User: The target is a bacterial DUF386 domain-containing protein: MALAGMLDELIARVKDKKLLPGLQFLQALSPDFMAQKGPGFVGRFEIEEENLFALHQVYATSPESAARFEGHKKYIDLQYILGGEERILLTRLDELEPSVPYDEEKDIAFYKPKVWGEIILKAGMVAVFYPKDLHAPGLSTASGPSIVRKTVVKVRI
The starting antibody Fv, numbered sequentially along each chain, is: VH: QVQLVESGGGLVQPGGSLRLSCAASGFTFSKYDMSWVRQAPGKGLEWVSAINSDGGSTYYADSVKGRFTISRDNSKNTLYLQMNSLRAEDTAVYYCARSNLGSDTFGVIGVWGQGTLVTVSS VL: QSALTQPASVSGSPGQSITISCTGTSSFDIDTYHLSWYQQHPGKAPKLMIYGVSFRLSGVSNRFSGSKSGNTASLTISGLQAGDEADYYCSSLDESERKLVFGTGTKVEIK

A model of the two together, with the target as the first chain:
Amino acid sequence: MALAGMLDELIARVKDKKLLPGLQFLQALSPDFMAQKGPGFVGRFEIEEENLFALHQVYATSPESAARFEGHKKYIDLQYILGGEERILLTRLDELEPSVPYDEEKDIAFYKPKVWGEIILKAGMVAVFYPKDLHAPGLSTASGPSIVRKTVVKVRI
Amino acid sequence: QVQLVESGGGLVQPGGSLRLSCAASGFTFSKYDMSWVRQAPGKGLEWVSAINSDGGSTYYADSVKGRFTISRDNSKNTLYLQMNSLRAEDTAVYYCARSNLGSDTFGVIGVWGQGTLVTVSS
Amino acid sequence: QSALTQPASVSGSPGQSITISCTGTSSFDIDTYHLSWYQQHPGKAPKLMIYGVSFRLSGVSNRFSGSKSGNTASLTISGLQAGDEADYYCSSLDESERKLVFGTGTKVEIK
Repeated sequence: MALAGMLDELIARVKDKKLLPGLQFLQALSPDFMAQKGPGFVGRFEIEEENLFALHQVYATSPESAARFEGHKKYIDLQYILGGEERILLTRLDELEPSVPYDEEKDIAFYKPKVWGEIILKAGMVAVFYPKDLHAPGLSTASGPSIVRKTVVKVRI
Repeated sequence: QVQLVESGGGLVQPGGSLRLSCAASGFTFSKYDMSWVRQAPGKGLEWVSAINSDGGSTYYADSVKGRFTISRDNSKNTLYLQMNSLRAEDTAVYYCARSNLGSDTFGVIGVWGQGTLVTVSS
Repeated sequence: QSALTQPASVSGSPGQSITISCTGTSSFDIDTYHLSWYQQHPGKAPKLMIYGVSFRLSGVSNRFSGSKSGNTASLTISGLQAGDEADYYCSSLDESERKLVFGTGTKVEIK
């Protein structure tokens, strides 16, 4: 089930303790982390090898017409915004077939469901997506396009 | 379980050549950038060379450029450093190093070997 | 000479706090994405302690903290203990030259 909120508040109330090391990694990132990186940047940092790692990203948000729903099987996503803002569309996994087959190497499949809801993430906020929490990230808010600095921590199931 | 084991160090005369090897285990070698880092006795760490995960790009410190060649054999999980035209100032412990970042950078080292000593002396 | 300068040594008494500085030259801006700290005990390989300015790796005591102000990074060790006697190195990537740069190194001594 997707959860979202300010990072420190979510850490204080999280029930699933396996998320704590990843949330604490995010909490330790300095405010100017990636300040020298521009749109198109992609990076990776292994916290605990394949069991816990971070994907760092800088990009411009896209219009809703470019939305692409994705799901995972091996990892929980902790999606943290260091700067900018983005809209993430939500749906439920209700026996859906992927429109793009699951890729074992990338731990991803894509879907074409109807939109159920959305989350607006701003700097300092984190969203938690379990494997069955399909989401379409990276979208512009009503404020228009934004340059987003995001870290996604992958927590192995 | 992740392990890097260097070999091939030893005593060599100035002008000589030596080839270092690093055997990697416990991880998917072909996914990581690799580096050599050296440390002269009583001195600090000096980055020597790096190679990207597929071997397509190589990078060298100015002090070794033209004399040292880094390479890897992903089928054997082995990193190499060919050192030619050796000088006294190349005397150091040489560490095999695995990047902690993905294949797009070698800028942070997450795993170090225990090192192999190279002594360049008459 | 290295583009990242550290003091040659820093000393303190057990229980005190010390700070190790790491300053980039005028031609080298420290990249916060790559800024890291390594600890090396005598005869041992270095160990990554801090990533990305301030993140402590697993197993690293919370007595260690990293920060950055301007072009100077700092590693602070609070509650200094005998086991903290070691050499400490900062590092960052020179993006323009595609070279990994280590700081000059700091020996921490307990008096």

Model: Every structure and outcome here is computed, with no lab measurement behind it.

User: Suppose VL gets D31→S and Y33→K. Is that a predicted upgrade for binding?

Model: No, a large downgrade, with no reliable pose. In the template, the best design so far, VL D31 forms a salt bridge with target K37, while VL Y33 rests against target F33, K37, F41 and H56. Serine drops the negative charge, and lysine probably suits that aromatic patch poorly.

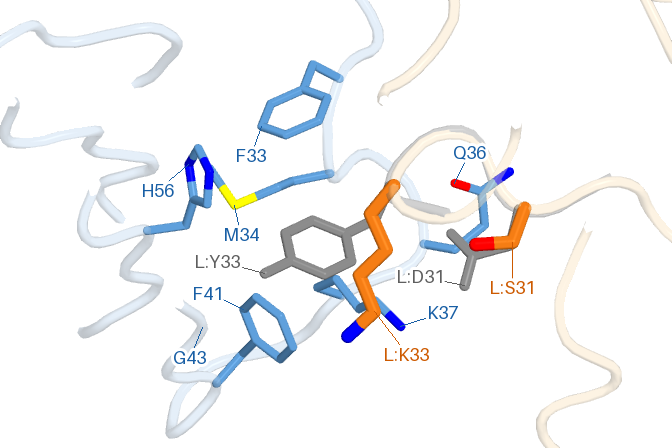
VL D31→S and Y33→K on the template's pose near target F33, K37 and F41, with old side chains gray, new ones orange and target residues blue. These views use one predicted model apiece and draw its polar contacts as dashes; only those that persist from model to model count as bonds in the text.

User: Is VL Y33→K with F55→S predicted to improve on the template?

Model: No, a big step backward, leaving the pose uncertain. VL F55 normally covers target F25, A28 and F45, so these swaps likely strip two hydrophobic contact areas at once.

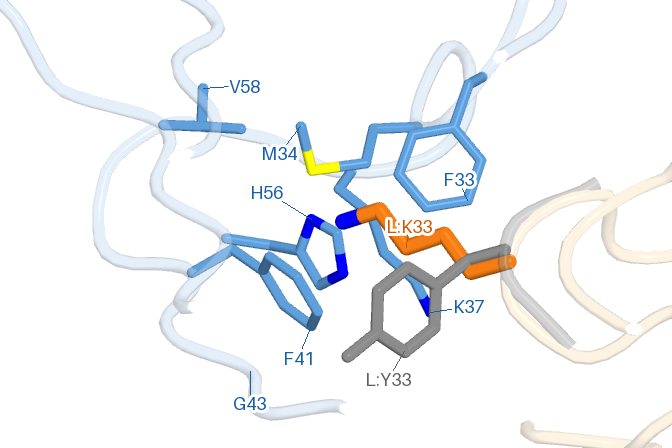
VL Y33→K on the template's pose, near target F33, F41 and H56.

User: Are VH N100→H, VH L101→D and VL D31→S expected to increase affinity?

Model: No, a steep decrease is expected, and no dependable pose emerges. Both original VH residues touch target F45, and VH N100 hydrogen-bonds to target E46's backbone. Aspartate may be unwelcome there, but the swaps also remove VL D31's salt bridge.

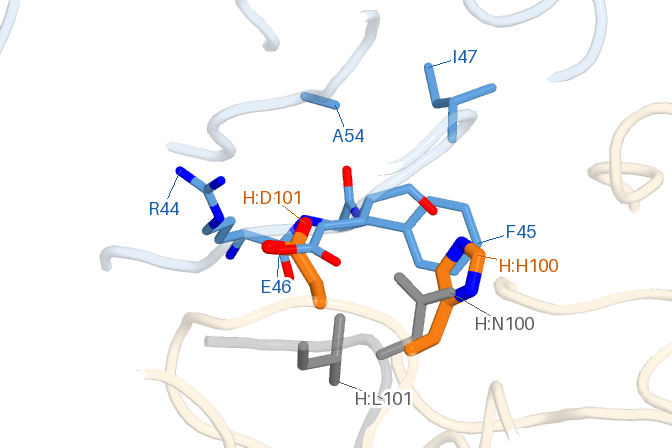
VH N100→H and L101→D on the template's pose, near target R44, F45 and E46.

User: Does predicted binding survive VL D31→V, Y51→M and S54→P intact?

Model: No, it weakens. VL V31 trades the salt bridge for contact with target Q36. VL M51 keeps target F45 but loses target F33, and VL P54 cannot donate serine's hydrogen bond to target A28's backbone.

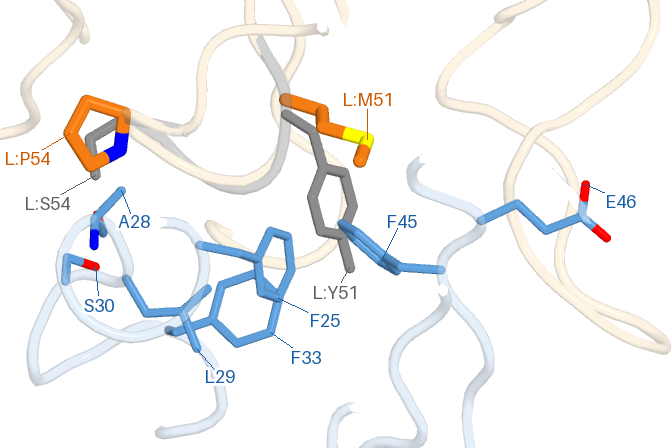
VL Y51→M and S54→P near target A28, F33 and F45.

User: Would VL Y33→G, Y51→R and G52→T be a predicted upgrade?

Model: No, a major downgrade, with no trustworthy pose. Both VL tyrosines lean on target F33, so losing their rings plausibly dismantles the core. Threonine also adds bulk where VL G52 grazes target S30 and F33.

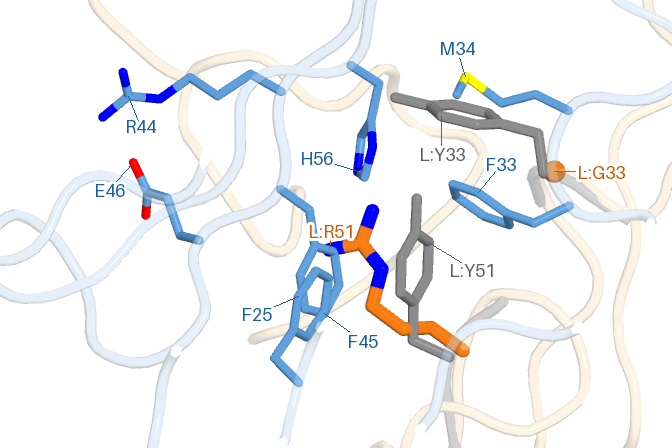
VL Y33→G and Y51→R on the template's pose, near target F33 and F45.

User: Do predictions put VL D31→N, V53→P and S58→A ahead of the template?

Model: Yes, an improvement, and this design becomes the template. VL N31 exchanges the salt bridge for a hydrogen bond to target Q36, while VL H34 picks up target K37. VL P53 extends valine's contact with target S30 to L29, perhaps fitting more snugly. VL position 58 makes no lasting contact either way.

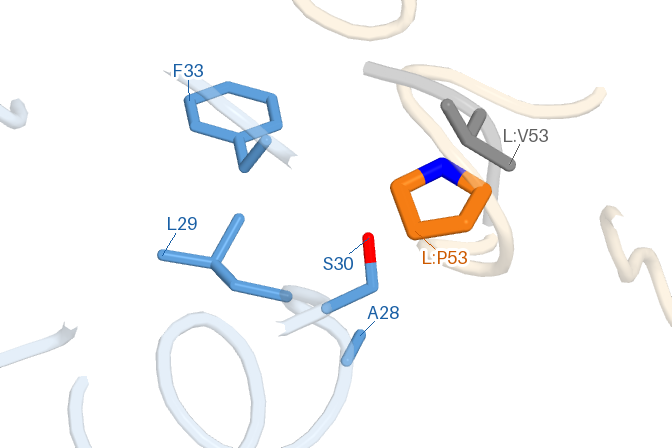
VL V53→P beside target L29, S30 and F33.

User: Should VL N31→D, Y33→F and P53→V raise the computed affinity?

Model: No, a decrease is expected. VL D31's salt bridge returns, but VL V53 loses target L29. VL F33 keeps most of tyrosine's neighbors, though not target M34 or the backbone hydrogen bond to target F33.

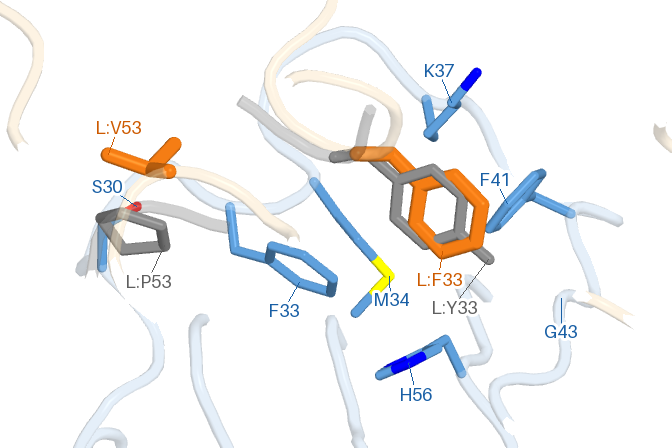
VL Y33→F and P53→V near target S30, F33 and M34.

User: Does modelled binding hold up with VH R98→Y, VH D104→S and VL T32→V?

Model: No, it weakens sharply, and the pose becomes unreliable. VH R98 pairs with target E49, VH D104 skims target V42 to R44, and VL T32 hydrogen-bonds to target D32. Tyrosine lacks arginine's charge and valine lacks threonine's hydroxyl; either could matter.

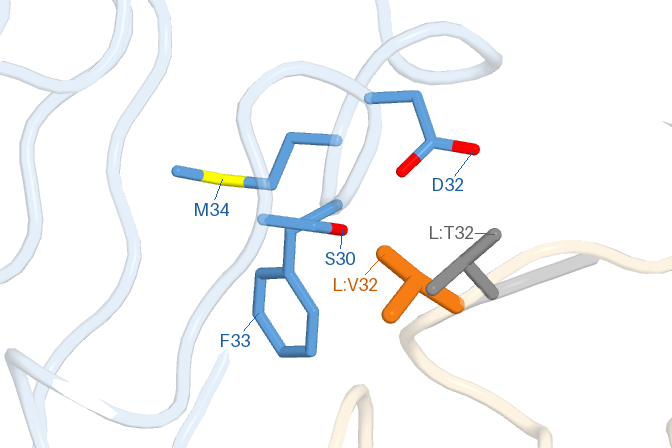
VL T32→V on the template's pose, beside target D32 and F33.

User: Suppose VH Y32→T joins VL F55→Y. Is that a predicted upgrade?

Model: No, more of a wash, so the template stays. VH T32 loses tyrosine's hydrogen bond to target E46. VL Y55 keeps target F25 and A28 but leaves F45 and I47. A new backbone bond from VH G102 to target R44 may compensate.

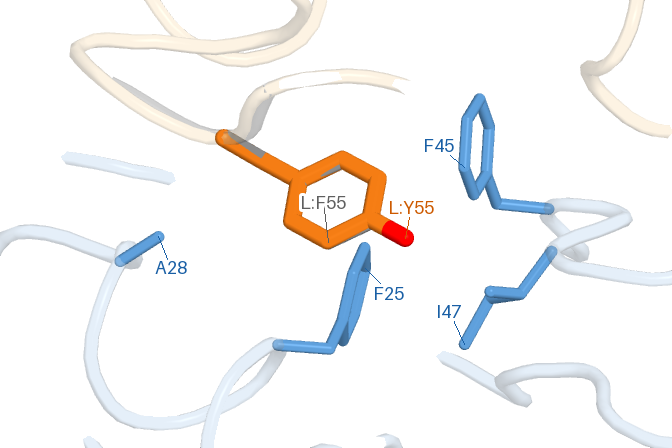
VL F55→Y near target F25, A28, F45 and I47.

User: Is a design with VL I30→L, F55→I and L57→Q predicted to beat the template?

Model: No, it falls far behind. VL positions 30 and 57 only brush the target, before and after. VL I55 touches target F25 and L29 but loses A28, F45 and I47, suggesting that a branched chain replaces the flat ring poorly.

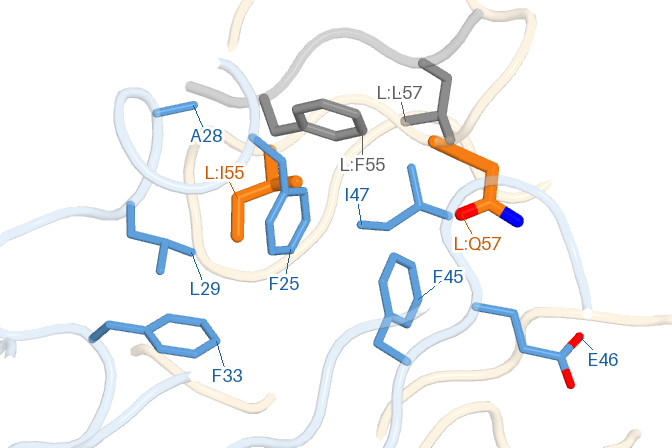
VL F55→I and L57→Q near target F25, L29 and F45.

User: Are VH G110→Q and VL F55→Y expected to increase affinity?

Model: Yes, an increase is expected, and both swaps enter the template. VL Y55 again holds target F25 and A28, while VH Q110 just reaches target E46, which glycine did not. VH L101 shifts from target F45 to R44, and VH S103 hydrogen-bonds to target V42's backbone, so a resettled CDR-H3 may contribute.

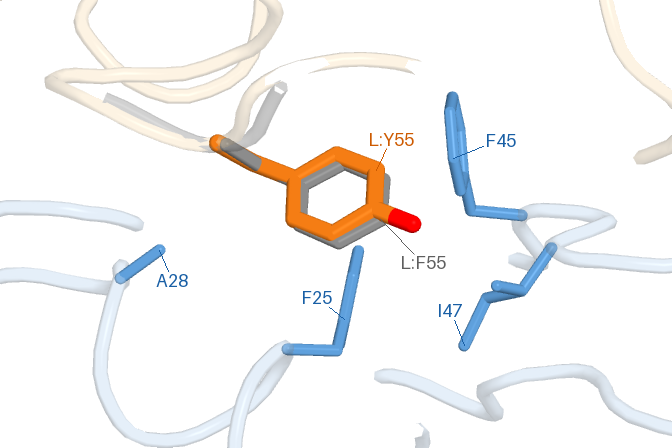
VL F55→Y near target F25, A28 and F45.

User: Does predicted binding withstand VH S103→D, VL S54→L and VL Y55→N?

Model: No, it weakens greatly. VH D103 gives up the bond to target V42 and lies against target F41, probably a poor place for charge. VL L54 replaces a hydrogen bond with packing on target F25, A28 and L29. VL N55 bonds backbone to backbone with target A28 but loses the ring's packing.

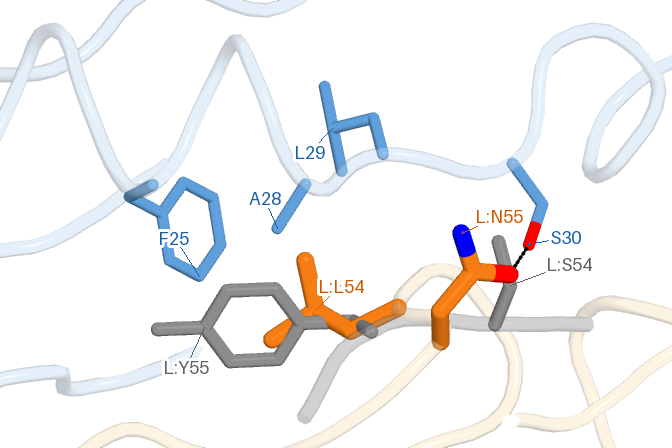
VL S54→L and Y55→N near target F25, A28 and L29, with the old binder laid onto the new pose.

User: Would VL T32→I and Y33→R count as a predicted upgrade?

Model: No, a severe downgrade, without a convincing pose. Isoleucine cannot keep threonine's hydrogen bond to target D32, and arginine brings positive charge near target K37, where tyrosine likely packs better.

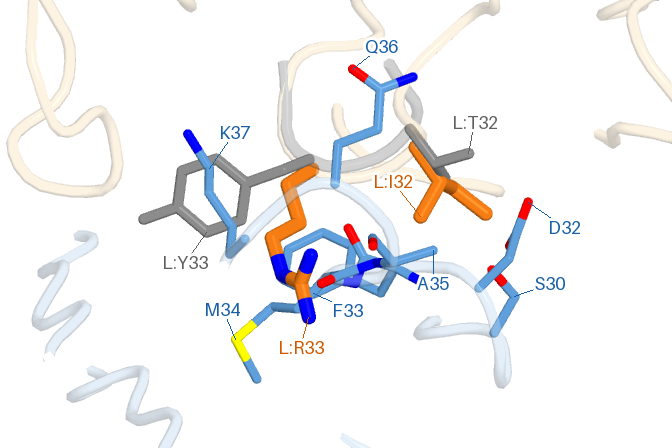
VL T32→I and Y33→R on the template's pose, near target D32, F33 and K37.

User: Are VH D104→E, VL Y33→T and VL G52→S a predicted improvement?

Model: No, a step backward. VH D104 has a salt bridge to target K37 in this template, which the longer glutamate loses. VL S52 sits closer against target F33, but the small VL T33 no longer reaches target M34 or H56.

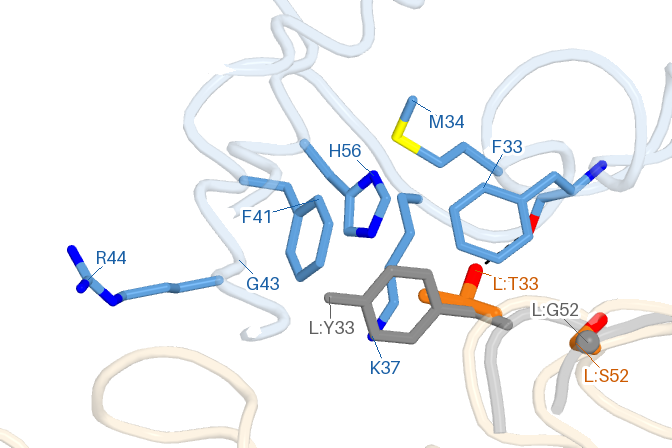
VL Y33→T and G52→S near target F33, M34 and H56.

User: Is higher affinity expected from VH Y32→K, VH T105→Y and VL I30→S?

Model: No, lower. VH K32 turns a hydrogen bond to target E46 into a salt bridge, and VH Y105 gains target F41. Perhaps losses outweigh these: VL S30 leaves target Q36, VL D29 and T32 lose hydrogen bonds, and VH L101 leaves target R44.

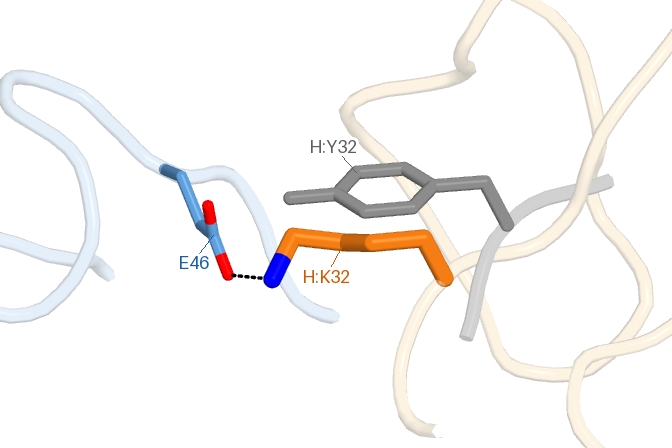
VH Y32→K beside target E46.

User: Does modelled binding stay intact with VH L101→S and VL S54→P?

Model: No, it drops steeply. VH S101 adds a hydrogen bond to target R44's backbone but loses leucine's contact with target E46. VL P54 again forfeits the bond to target A28. These contacts hardly explain so large a fall.

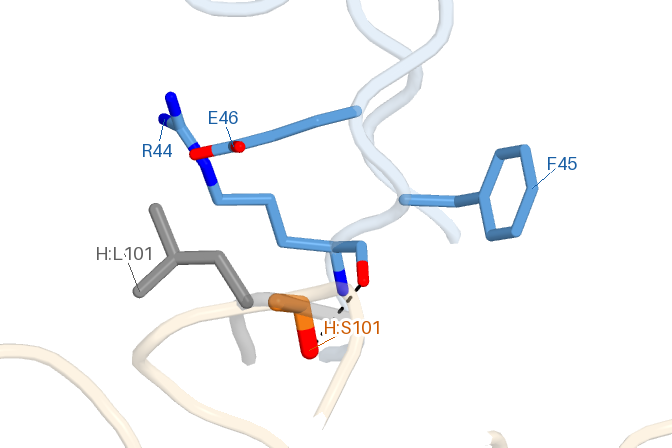
VH L101→S near target R44, F45 and E46.

User: Suppose VH L101→T, VH S103→T and VL N31→D go in. Is that a predicted upgrade?

Model: Yes, an upgrade, and all three are kept. VL D31 retains asparagine's contact with target Q36 and restores the salt bridge to target K37. VH T101 keeps target R44 but not E46, and VH T103 loses the bond to target V42. The bridge may help, although the same VL swap appeared in a weaker design.

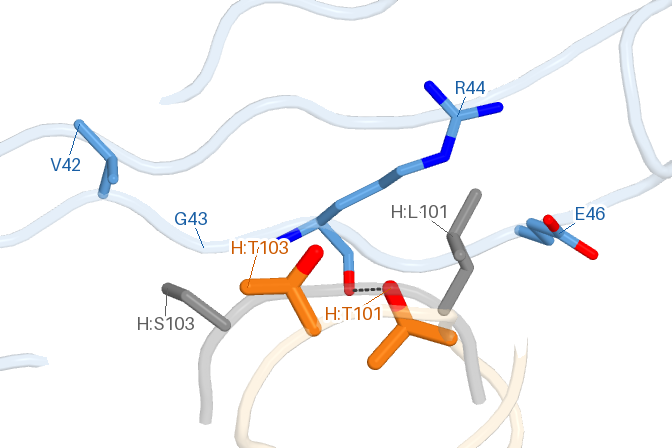
VH L101→T and S103→T near target V42, R44 and E46.

User: Which design is best overall?

Model: That last one, predicted to be far better than the start, with a confidently modelled interface. It carries VH L101→T, S103→T and G110→Q, plus VL V53→P, F55→Y and S58→A: VH: QVQLVESGGGLVQPGGSLRLSCAASGFTFSKYDMSWVRQAPGKGLEWVSAINSDGGSTYYADSVKGRFTISRDNSKNTLYLQMNSLRAEDTAVYYCARSNTGTDTFGVIQVWGQGTLVTVSS VL: QSALTQPASVSGSPGQSITISCTGTSSFDIDTYHLSWYQQHPGKAPKLMIYGPSYRLAGVSNRFSGSKSGNTASLTISGLQAGDEADYYCSSLDESERKLVFGTGTKVEIK

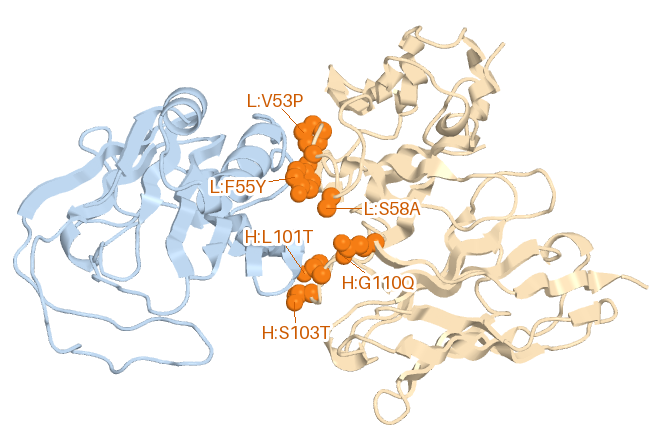
The final complex, target pale blue and binder pale orange, with side chains that differ from the start as orange spheres.

User: What does this target want from a binder?

Model: The predictions favor aromatic rings against its hydrophobic patches: VL Y33 on target F33, F41 and H56, VL Y51 on target F25, F33 and F45, and tyrosine or phenylalanine at VL 55 on target F25 and A28. VL P53 fits beside target L29 and S30.

Around those, they favor small hydrogen-bonding side chains, with VL T32 at target D32, VL S54 at target A28 and VH N100 at target E46, which VH Y32 also holds. Acidic VL D31 and E95 complement target K37, though asparagine also serves at VL 31. Threonine or leucine suits VH 101.

They disfavor replacing those rings with charged, small or aliphatic residues, removing the hydroxyls at VL 32 and 54, and placing aspartate at VH 101 or 103. Since every design combines swaps, each single-position preference remains an inference.